Substitutions in a nanobody modelled against a DUF3291 protein

The starting design is a 124-residue nanobody that sits against a helix and a neighbouring strand of its target, a DUF3291 domain-containing protein from Bacteroidota. All structures and binding effects here come from computation, and none has been measured.

Target sequence: MIISTTELRVKDLLQLPLFFRLSKASVEQARRAPGNLQVSVRGTLLSGMTLTAWKDEASMMAYRNSGAHAEAMRNLKKVTRRYRTIWYEADGIPNWKEARQKLLQKPFREF

Starting nanobody: QVQLQESGGGLVQAGGSLRLSCATSTHLSGTYITAWFRQAPGKEREFVAVLLLSDDRTDYANSVKNRFTISRDNAKNTVYLQMNSLKPEDTAVYYCAAFNINGGWVSFDDYFNWGQGTQVTVSS

In silico complex, binder last:
């Protein structure tokens, strides 16, 4: 399976309404997407993490490049202070500690 | 959970004004974010305005900037949206929303408590 994990920081409290709308739409799309195995999210105030699990890389890429997720990516600079993401093959779904350890391999993109 | 009730919608001519009210079931502390959204038929719900109760900062969608004003009256547990210079494209169901920032987030599904909406129709 493919695990995709993202960590982000929202720019300011003022961006939370738009950020939540875009994020909700992206999560709903992921749950309906062909090949999705899991969608998990967590966060505190302005910081958040997402984890999605996919049958294969093609399923994950089809999700990322379409619909509400593509719209969210077009708005990333507007609502996001910084973000990083990683995807990798795995035999099972990691816990949040393990998922964060994988993310440490990637630098943040600052906006 | 906080319950929200919108009121003040109706039919208005282009160029007119309307004030929407959002009554909250309890006093909203400074840890709340309040916002207005709208949804026209066949379209996604879109952001309109936000008010931070911590420091009264506001922001607006570009399409309503300088025409709409979000405000509050703590004595009445009410958030307002003053809509001036209304245009036919402002026709939508308007939703009030509130979120307590101390709750954090556990999922992206719906952090806001939503009202049931009030219809605004702007005739040309």
């Amino acid at each position: 399976m493919i695990i995709s994990t993202t960590e982000l920081r929202v720019k300011d409290l003022l961006q939370l309404p738009l950020f939540f709308r875009l994020s909700k739409a992206s999560v709903e799309q992921a749950r309906r997407a062909p090949g999705n195995l899991q969608v998990s999210v967590r966060g505190t105030l302005l910081s958040g993490m997402t984890l999605t699990a996919w049958k294969d890389e093609a399923s994950m890429m089809a999700y990322r490049n379409s619909g509400a997720h593509a719209e969210a990516m077009r708005n990333l600079k507007k609502v996001t202070r910084r973000y990083r993401t990683i995807w990798y093959e795995a035999d099972g779904i990691p816990n949040w500690k393990e998922a964060r350890q994988k993310l440490l391999q990637k630098p943040f993109r600052e906006f | 959970q906080v319950q929200l009730q919108e009121s003040g919608g109706g039919l208005v001519q282009a160029g007119g004004s309307l004030r929407l009210s959002c009554a909250t079931s309890t006093h909203l502390s400074g840890t709340y974010i309040t916002a207005w959204f709208r949804q026209a038929p066949g379209k996604e719900r879109e952001f309109v305005a936000v008010l931070l109760l911590s420091d009264d900062r506001t922001d607006y969608a570009n399409s309503v900037k300088n025409r709409f004003t979000i405000s509050r009256d703590n004595a009445k547990n009410t958030v307002y949206l003053q809509m001036n210079s209304l245009k036919p494209e402002d026709t939508a169901v308007y939703y009030c929303a509130a979120f307590n920032i101390n709750g954090g987030w556990v999922s992206f599904d719906d952090y806001f408590n939503w009202g049931q909406g009030t219809q605004v129709t702007v005739s040309s």

Residues are numbered sequentially along each chain, without antibody-style numbering. The nanobody's Ile33 in CDR1 and Leu52 in CDR2 meet the target's helix around Leu13, while its Phe37, Phe47 and Val50 gather around target Pro17. From CDR3, Phe99, Tyr111 and Phe112 rest on target Phe20, Phe108 lies between helix and strand, and Trp105 forms a backbone hydrogen bond with the strand's Gly43. Nanobody Glu44 and Arg57 form salt bridges with target Arg21 and Asp12, respectively.

Each trial makes substitutions in the nanobody and is compared with the parent sequence, meaning the best design so far.

The first trial combines T34M in CDR1 with N102R and Y111A in CDR3, and the predicted effect on binding is a reduction. Only Tyr111 has a steady contact beforehand, against target Phe20. Alanine removes that ring, but the variant cannot be placed reliably, so the cause is uncertain.

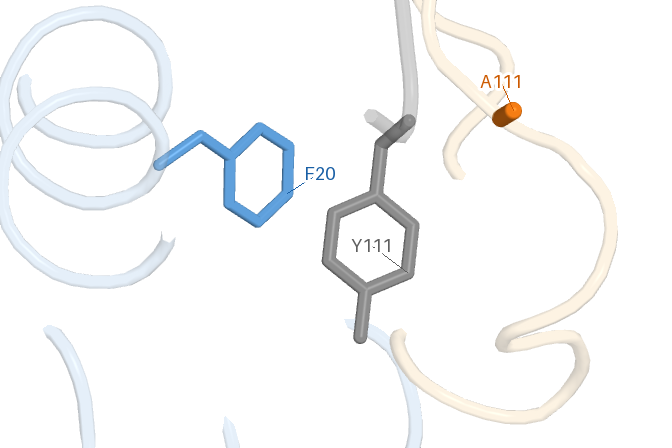
Y111A beside target Phe20, with the variant overlaid on the earlier pose, the old side chain gray, the new one orange and target residues blue. These views use one predicted model apiece and draw its polar contacts as dashes; the description keeps to bonds found in a majority of the models.

With L52I and F108Q, the modelled hold on the target is looser than the parent's. Leu52 covers target Leu13 and Leu14, and Phe108 lies among Phe19, Ser23, Lys24, Val27 and Val41. No dependable pose emerges, though a polar amide seems a poor match for that largely hydrophobic site.

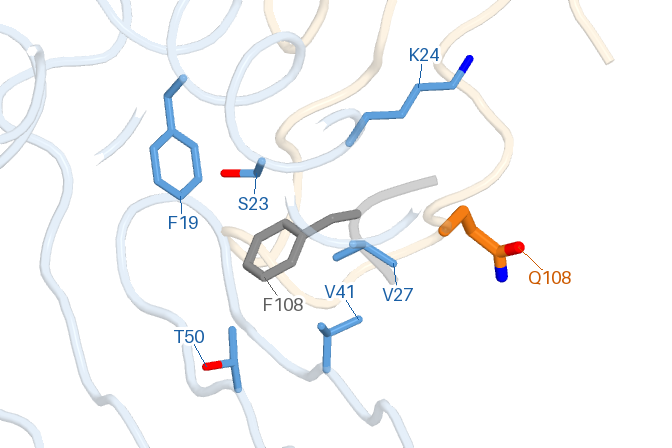
F108Q overlaid on the earlier pose, among target Phe19, Ser23, Lys24, Val27 and Val41.

The variant with I33V, T58M and Y111I is predicted to have lower affinity. Valine shortens a side chain that reaches target Leu13 and Leu16, isoleucine replaces the ring on Phe20, and Thr58 in CDR2 only grazes Leu14 to begin with. The new contacts are too uncertain to read.

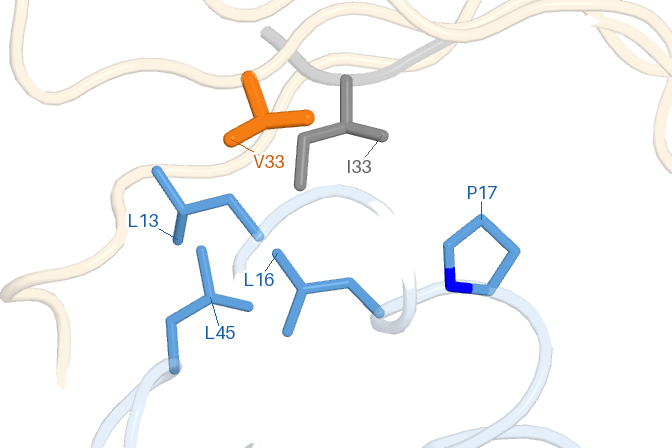
I33V with target Leu13, Leu16, Pro17 and Leu45.

Carrying I101L, G104R and V106D, all in CDR3, the nanobody is expected to bind better. Leu101 keeps target Leu13 but gives up Leu45, Arg104 comes close to the like-charged Arg42, and Asp106 brushes Val41 and Arg42. Elsewhere, nanobody Asp59 gains a hydrogen bond to Gln15, while Arg57 loses its salt bridge. Aspartate may offset the positive charge nearby, but no substitution can be credited alone. This variant becomes the parent sequence.

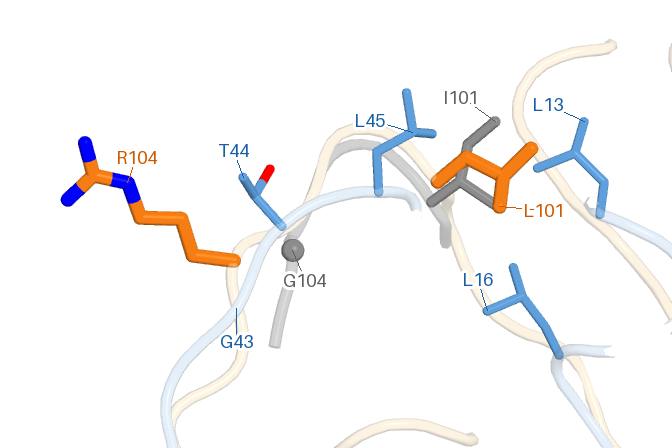
I101L and G104R with target Leu13, Leu16, Gly43, Thr44 and Leu45.

For R57Y, D106P and F108Y, the computed effect is a large reduction in binding. In the parent, Arg57 leans on target Leu14 and Phe108 spans helix and strand. Proline could constrain CDR3, and tyrosine adds a hydroxyl in hydrophobic surroundings, but without a reliable pose both explanations are conjecture.

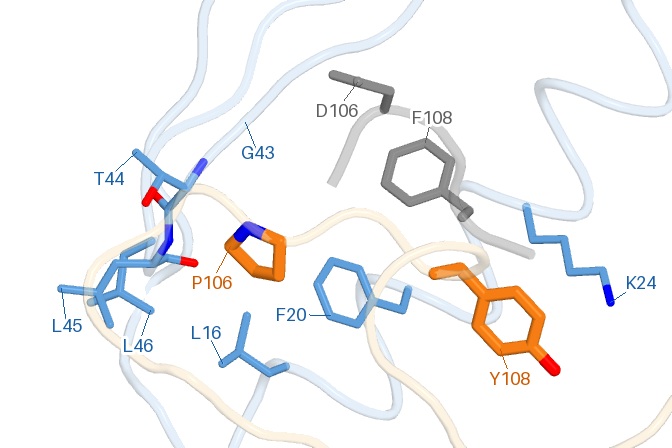
F108Y and D106P overlaid on the earlier pose, near target Leu16, Phe20, Lys24 and Gly43 to Leu46.

The next trial pairs F108Y with V50F and L52I in CDR2, and the predicted hold is much looser. Val50 sits against target Leu14 and Pro17, where a phenyl ring may be too bulky, and isoleucine changes the branching beside Leu13 and Leu14. Again the model does not settle on a placement.

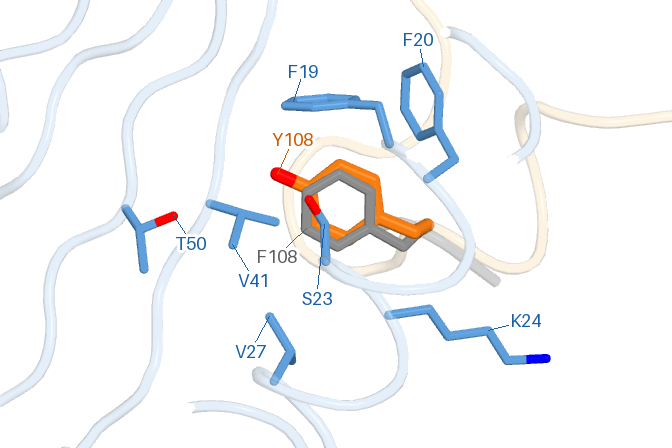
F108Y among target Phe19, Phe20, Ser23, Lys24, Val27 and Val41.

Together, I33L, T34M and Y111G are predicted to preserve affinity. Leu33 keeps target Leu16 and adds Pro17, Met34 makes no steady contact, and Gly111 is left just skimming Phe20. The tyrosine ring therefore appears dispensable in this combination. The parent stays as it is.

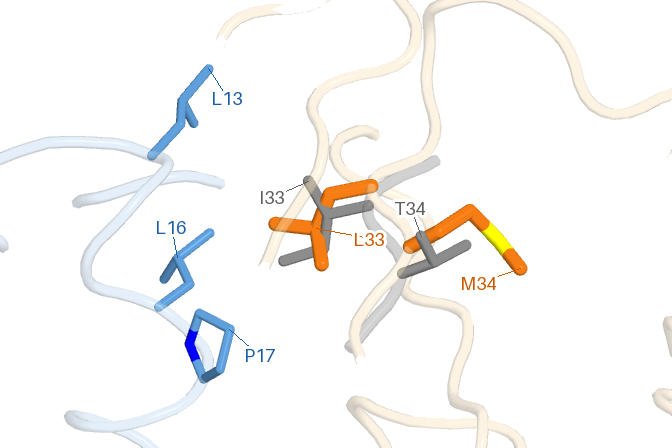
I33L and T34M with target Leu13, Leu16 and Pro17.

With G30S, R104G and Y111G, the nanobody is expected to bind far worse. Gly30 in CDR1 has no steady contact, and removing Arg104 ought to relieve repulsion from target Arg42, so the parent's contacts offer little explanation. Two new glycines might leave CDR3 too flexible, but there is no trustworthy pose to examine.

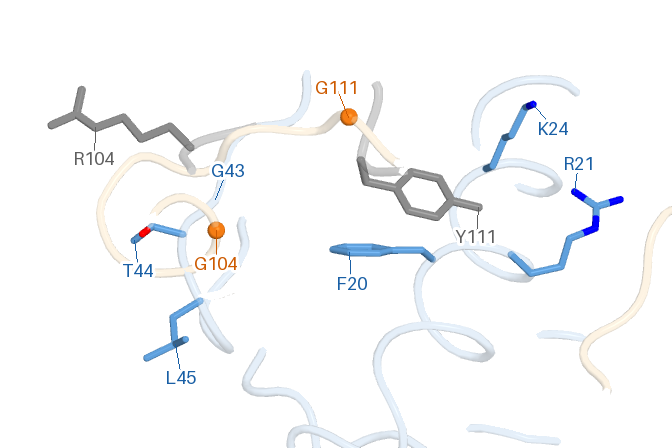
R104G and Y111G overlaid on the earlier pose, near target Phe20, Arg21, Lys24 and Gly43 to Leu45.

The modelled effect of T58A, F99I and Y111E is a large loss of binding. Thr58 is peripheral, but the other substitutions remove two rings from target Phe20 and put a carboxylate beside it. That plausibly spoils a hydrophobic patch, although the variant's placement is unresolved.

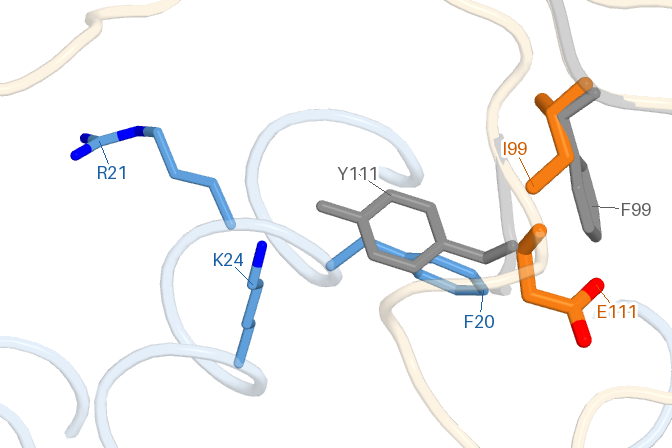
F99I and Y111E with target Phe20, Arg21 and Lys24.

With just N102R and Y111A, the predicted hold is looser. Arg102 finds no steady partner, and Ala111 still touches target Phe20. The losses are elsewhere: the nanobody's Ala35 leaves Pro17, its Arg57 leaves Leu14, and its Asp59 drops the hydrogen bond to Gln15.

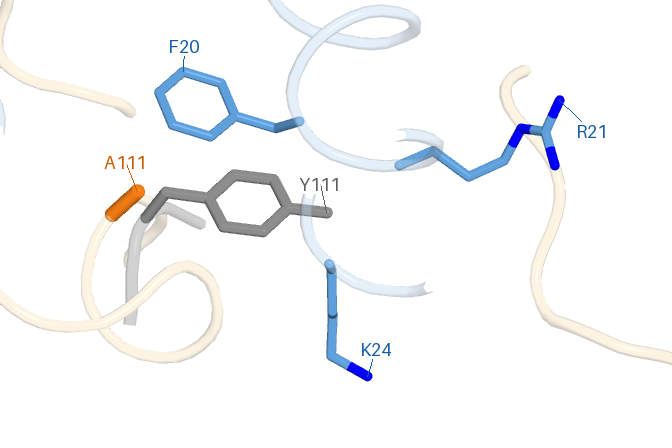
Y111A with target Phe20, Arg21 and Lys24.

The pair D59Y and F108Y is computed to lower affinity. Tyr59 in CDR2 retains neither the aspartate's bond to target Gln15 nor its contact with Leu14. Tyr108 keeps Ser23, Lys24, Val27 and Val41 but loses Phe19 and Phe20, and the whole pose shifts. Either substitution could be responsible, though all three variants with Tyr108 have now fallen behind.

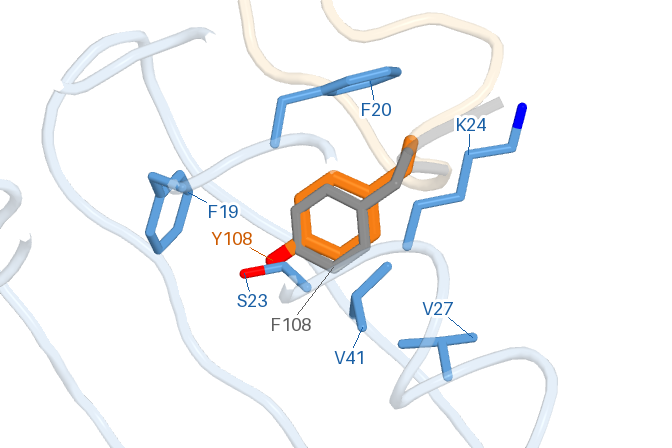
F108Y beside target Phe19, Phe20, Ser23, Lys24, Val27 and Val41.

Carrying T34M and N102R, the nanobody is predicted to bind far better. Neither position touches the target steadily, before or after, so the effect is presumably indirect, perhaps through loop conformation. Nanobody Asp59 gains a salt bridge to target Lys78 and Phe99 reaches Leu45, while some contacts with Pro17 and Leu14 lapse and nanobody Arg45 approaches the like-charged Arg21. Both substitutions have appeared in variants that brought no gain, so context seems to matter. This is the new parent sequence.

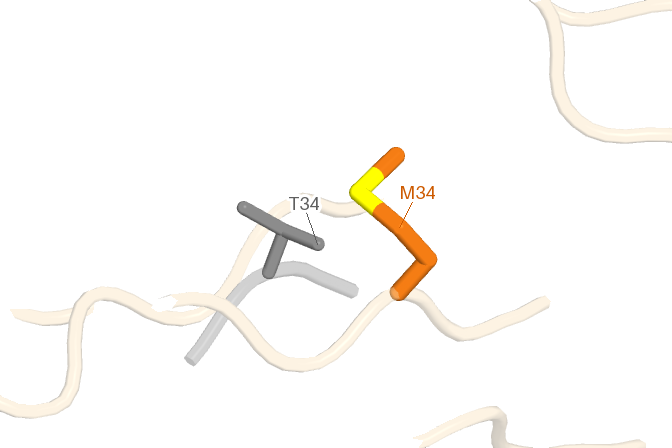
T34M, with no target residue near enough to be drawn.

For T31S, I33L and Y111A, the predicted effect is a large reduction. Position 31 in CDR1 makes no steady contact either way. Leu33 keeps target Leu16 but loses Pro17, and Ala111 keeps Phe20 but lacks the tyrosine's reach to Leu45. Framework contacts with Leu18 and Arg21 also go, suggesting a wider readjustment.

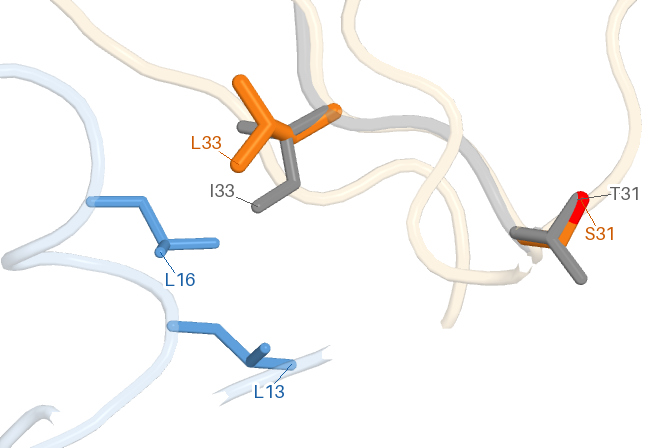
I33L and T31S near target Leu13 and Leu16, with the old nanobody overlaid on the new pose.

With L101I, F108L and Y111R, the computed hold is looser. Ile101 settles against target Leu13 and Leu45, Leu108 keeps the phenylalanine's partners and adds Val41, and Arg111 retains Phe20 but loses Leu45. Nanobody Trp105 even regains its backbone bond to Gly43, though Phe99 leaves Leu45 and Phe112 and Trp114 leave Arg21. These mixed changes do not clearly explain the decline.

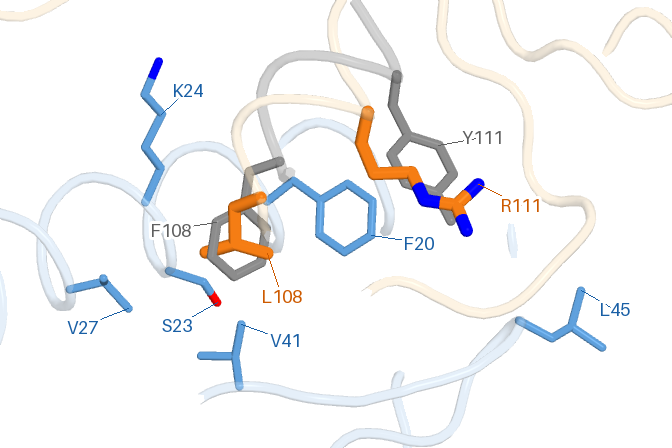
F108L and Y111R with target Phe20, Ser23, Lys24, Val27, Val41 and Leu45.

The variant with D56G and Y111A is predicted to have much lower affinity. Position 56 in CDR2 has no steady target contact, while Ala111 again holds target Phe20 without Leu45. Nanobody Ile33 also loses Pro17, and Phe37 loses Arg21. A glycine could loosen CDR2, but its effect cannot be separated from the alanine's.

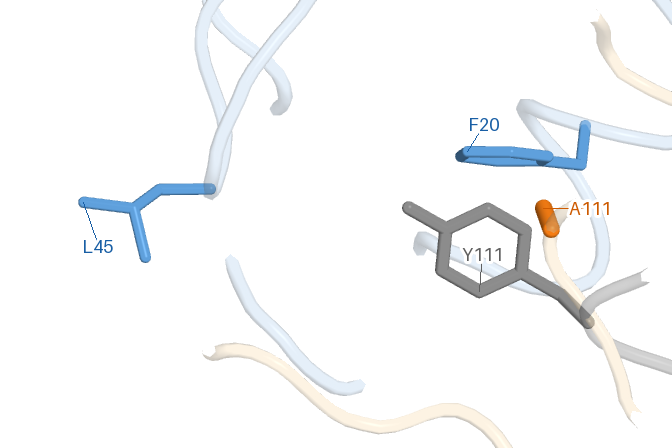
Y111A with target Phe20 and Leu45.

Carrying L101S and Y111W, the nanobody is expected to bind far worse. Ser101 exchanges the leucine's light contacts with target Leu13, Leu16 and Leu45 for Leu46. Trp111 spreads over Leu16, Phe19 and Phe20, and the pose moves. The larger ring may displace the nanobody, or serine may be too small and polar among the leucines.

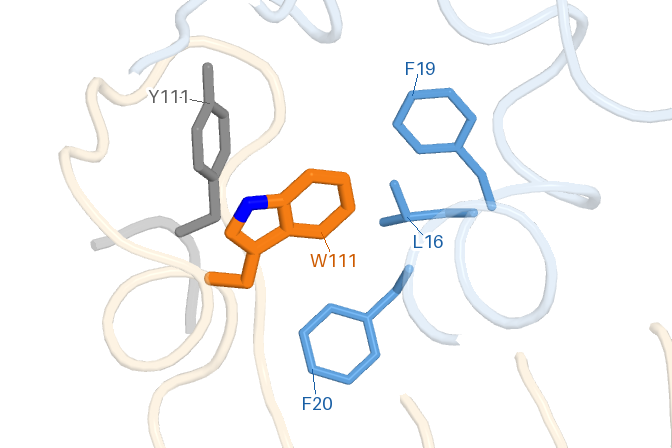
Y111W with target Leu16, Phe19 and Phe20, with the old nanobody overlaid on the new pose.

The modelled effect of F99W and D109L, both in CDR3, is a large reduction. Phe99 nestles among target Leu16, Pro17, Phe20 and Leu45, whereas Trp99 makes no steady contact, as though the indole does not fit. Leu109 cannot form the aspartate's salt bridge to Lys24, and the bridge from nanobody Asp59 to Lys78 also disappears.

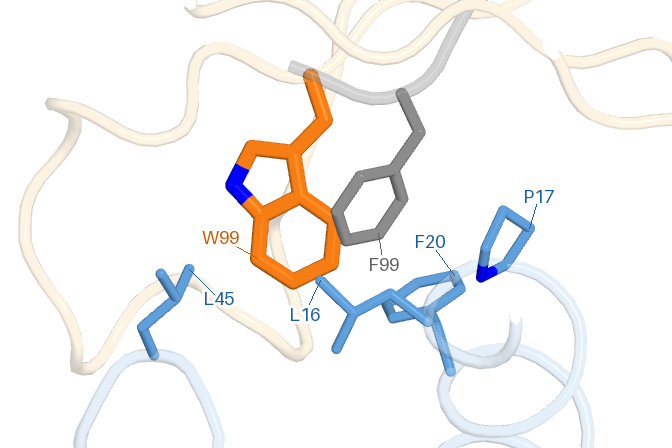
F99W with target Leu16, Pro17, Phe20 and Leu45.

With I33L, N100R and Y111A, the predicted hold is firmer. Leu33 keeps target Pro17 and trades Leu16 for Leu14, Arg100 in CDR3 makes no steady contact, and Ala111 keeps Phe20 while losing Leu45. The nanobody's Gly103 gains a backbone hydrogen bond with Leu45, and its Trp105 picks up Phe19. Since I33L and Y111A fared badly alongside T31S, Arg100 may help by reshaping the loop, but it is never tested alone. All three are carried forward.

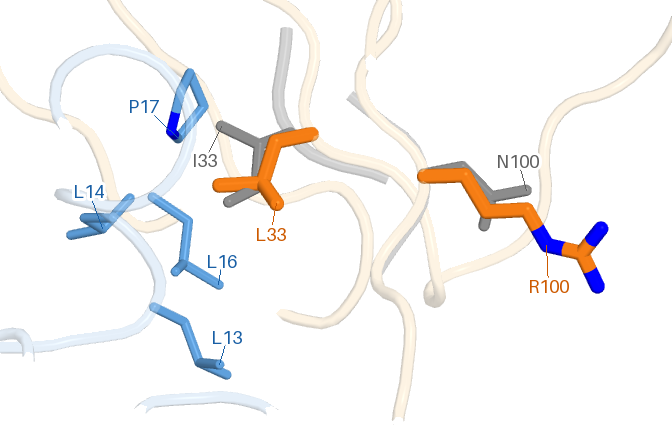
I33L and N100R with target Leu13, Leu14, Leu16 and Pro17.

That variant is the best overall, with a confidently modelled interface and far better predicted binding than the start. It carries I33L, T34M, N100R, I101L, N102R, G104R, V106D and Y111A.

Final nanobody: QVQLQESGGGLVQAGGSLRLSCATSTHLSGTYLMAWFRQAPGKEREFVAVLLLSDDRTDYANSVKNRFTISRDNAKNTVYLQMNSLKPEDTAVYYCAAFRLRGRWDSFDDAFNWGQGTQVTVSS

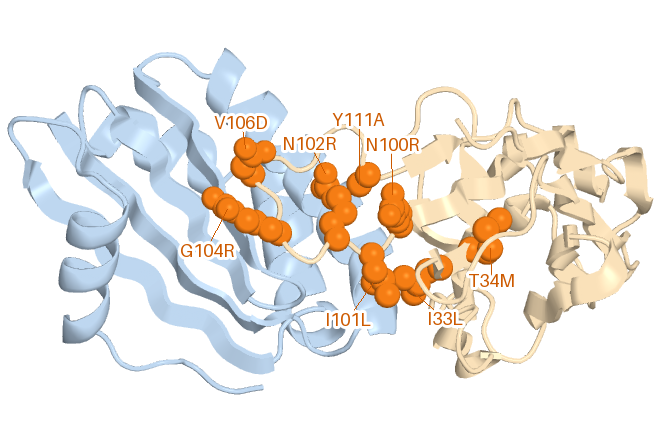
The final complex, with the target pale blue, the nanobody pale orange and side chains that differ from the start shown as orange spheres.

The predictions favor a hydrophobic surface fitted to the target's helix. Aliphatic side chains at nanobody positions 33, 50, 52 and 101 cover target Leu13, Leu14 and Pro17. Phenylalanines at 99, 108 and 112 follow the helix from Leu16 to Val27, and Trp105 links Phe19 and Phe20 to the strand, backed by main-chain hydrogen bonds to Gly43 and Leu45. Around this core, they favor complementary charges: nanobody Arg57 for target Asp12, Asp59 for Gln15 and Lys78, and Asp109 for Lys24. Met34, Arg100 and Arg102 belong to improved designs without making steady contacts, so positions off the interface deserve attention too.

The models argue against replacing Phe99 or Phe108, even with other aromatics, against bulk at 50, and against losing the aspartates at 59 and 109. Position 111 can be small in the right company, but variants with a charge or tryptophan there fare worse. Because every trial changes several residues, these preferences are inferences from combinations.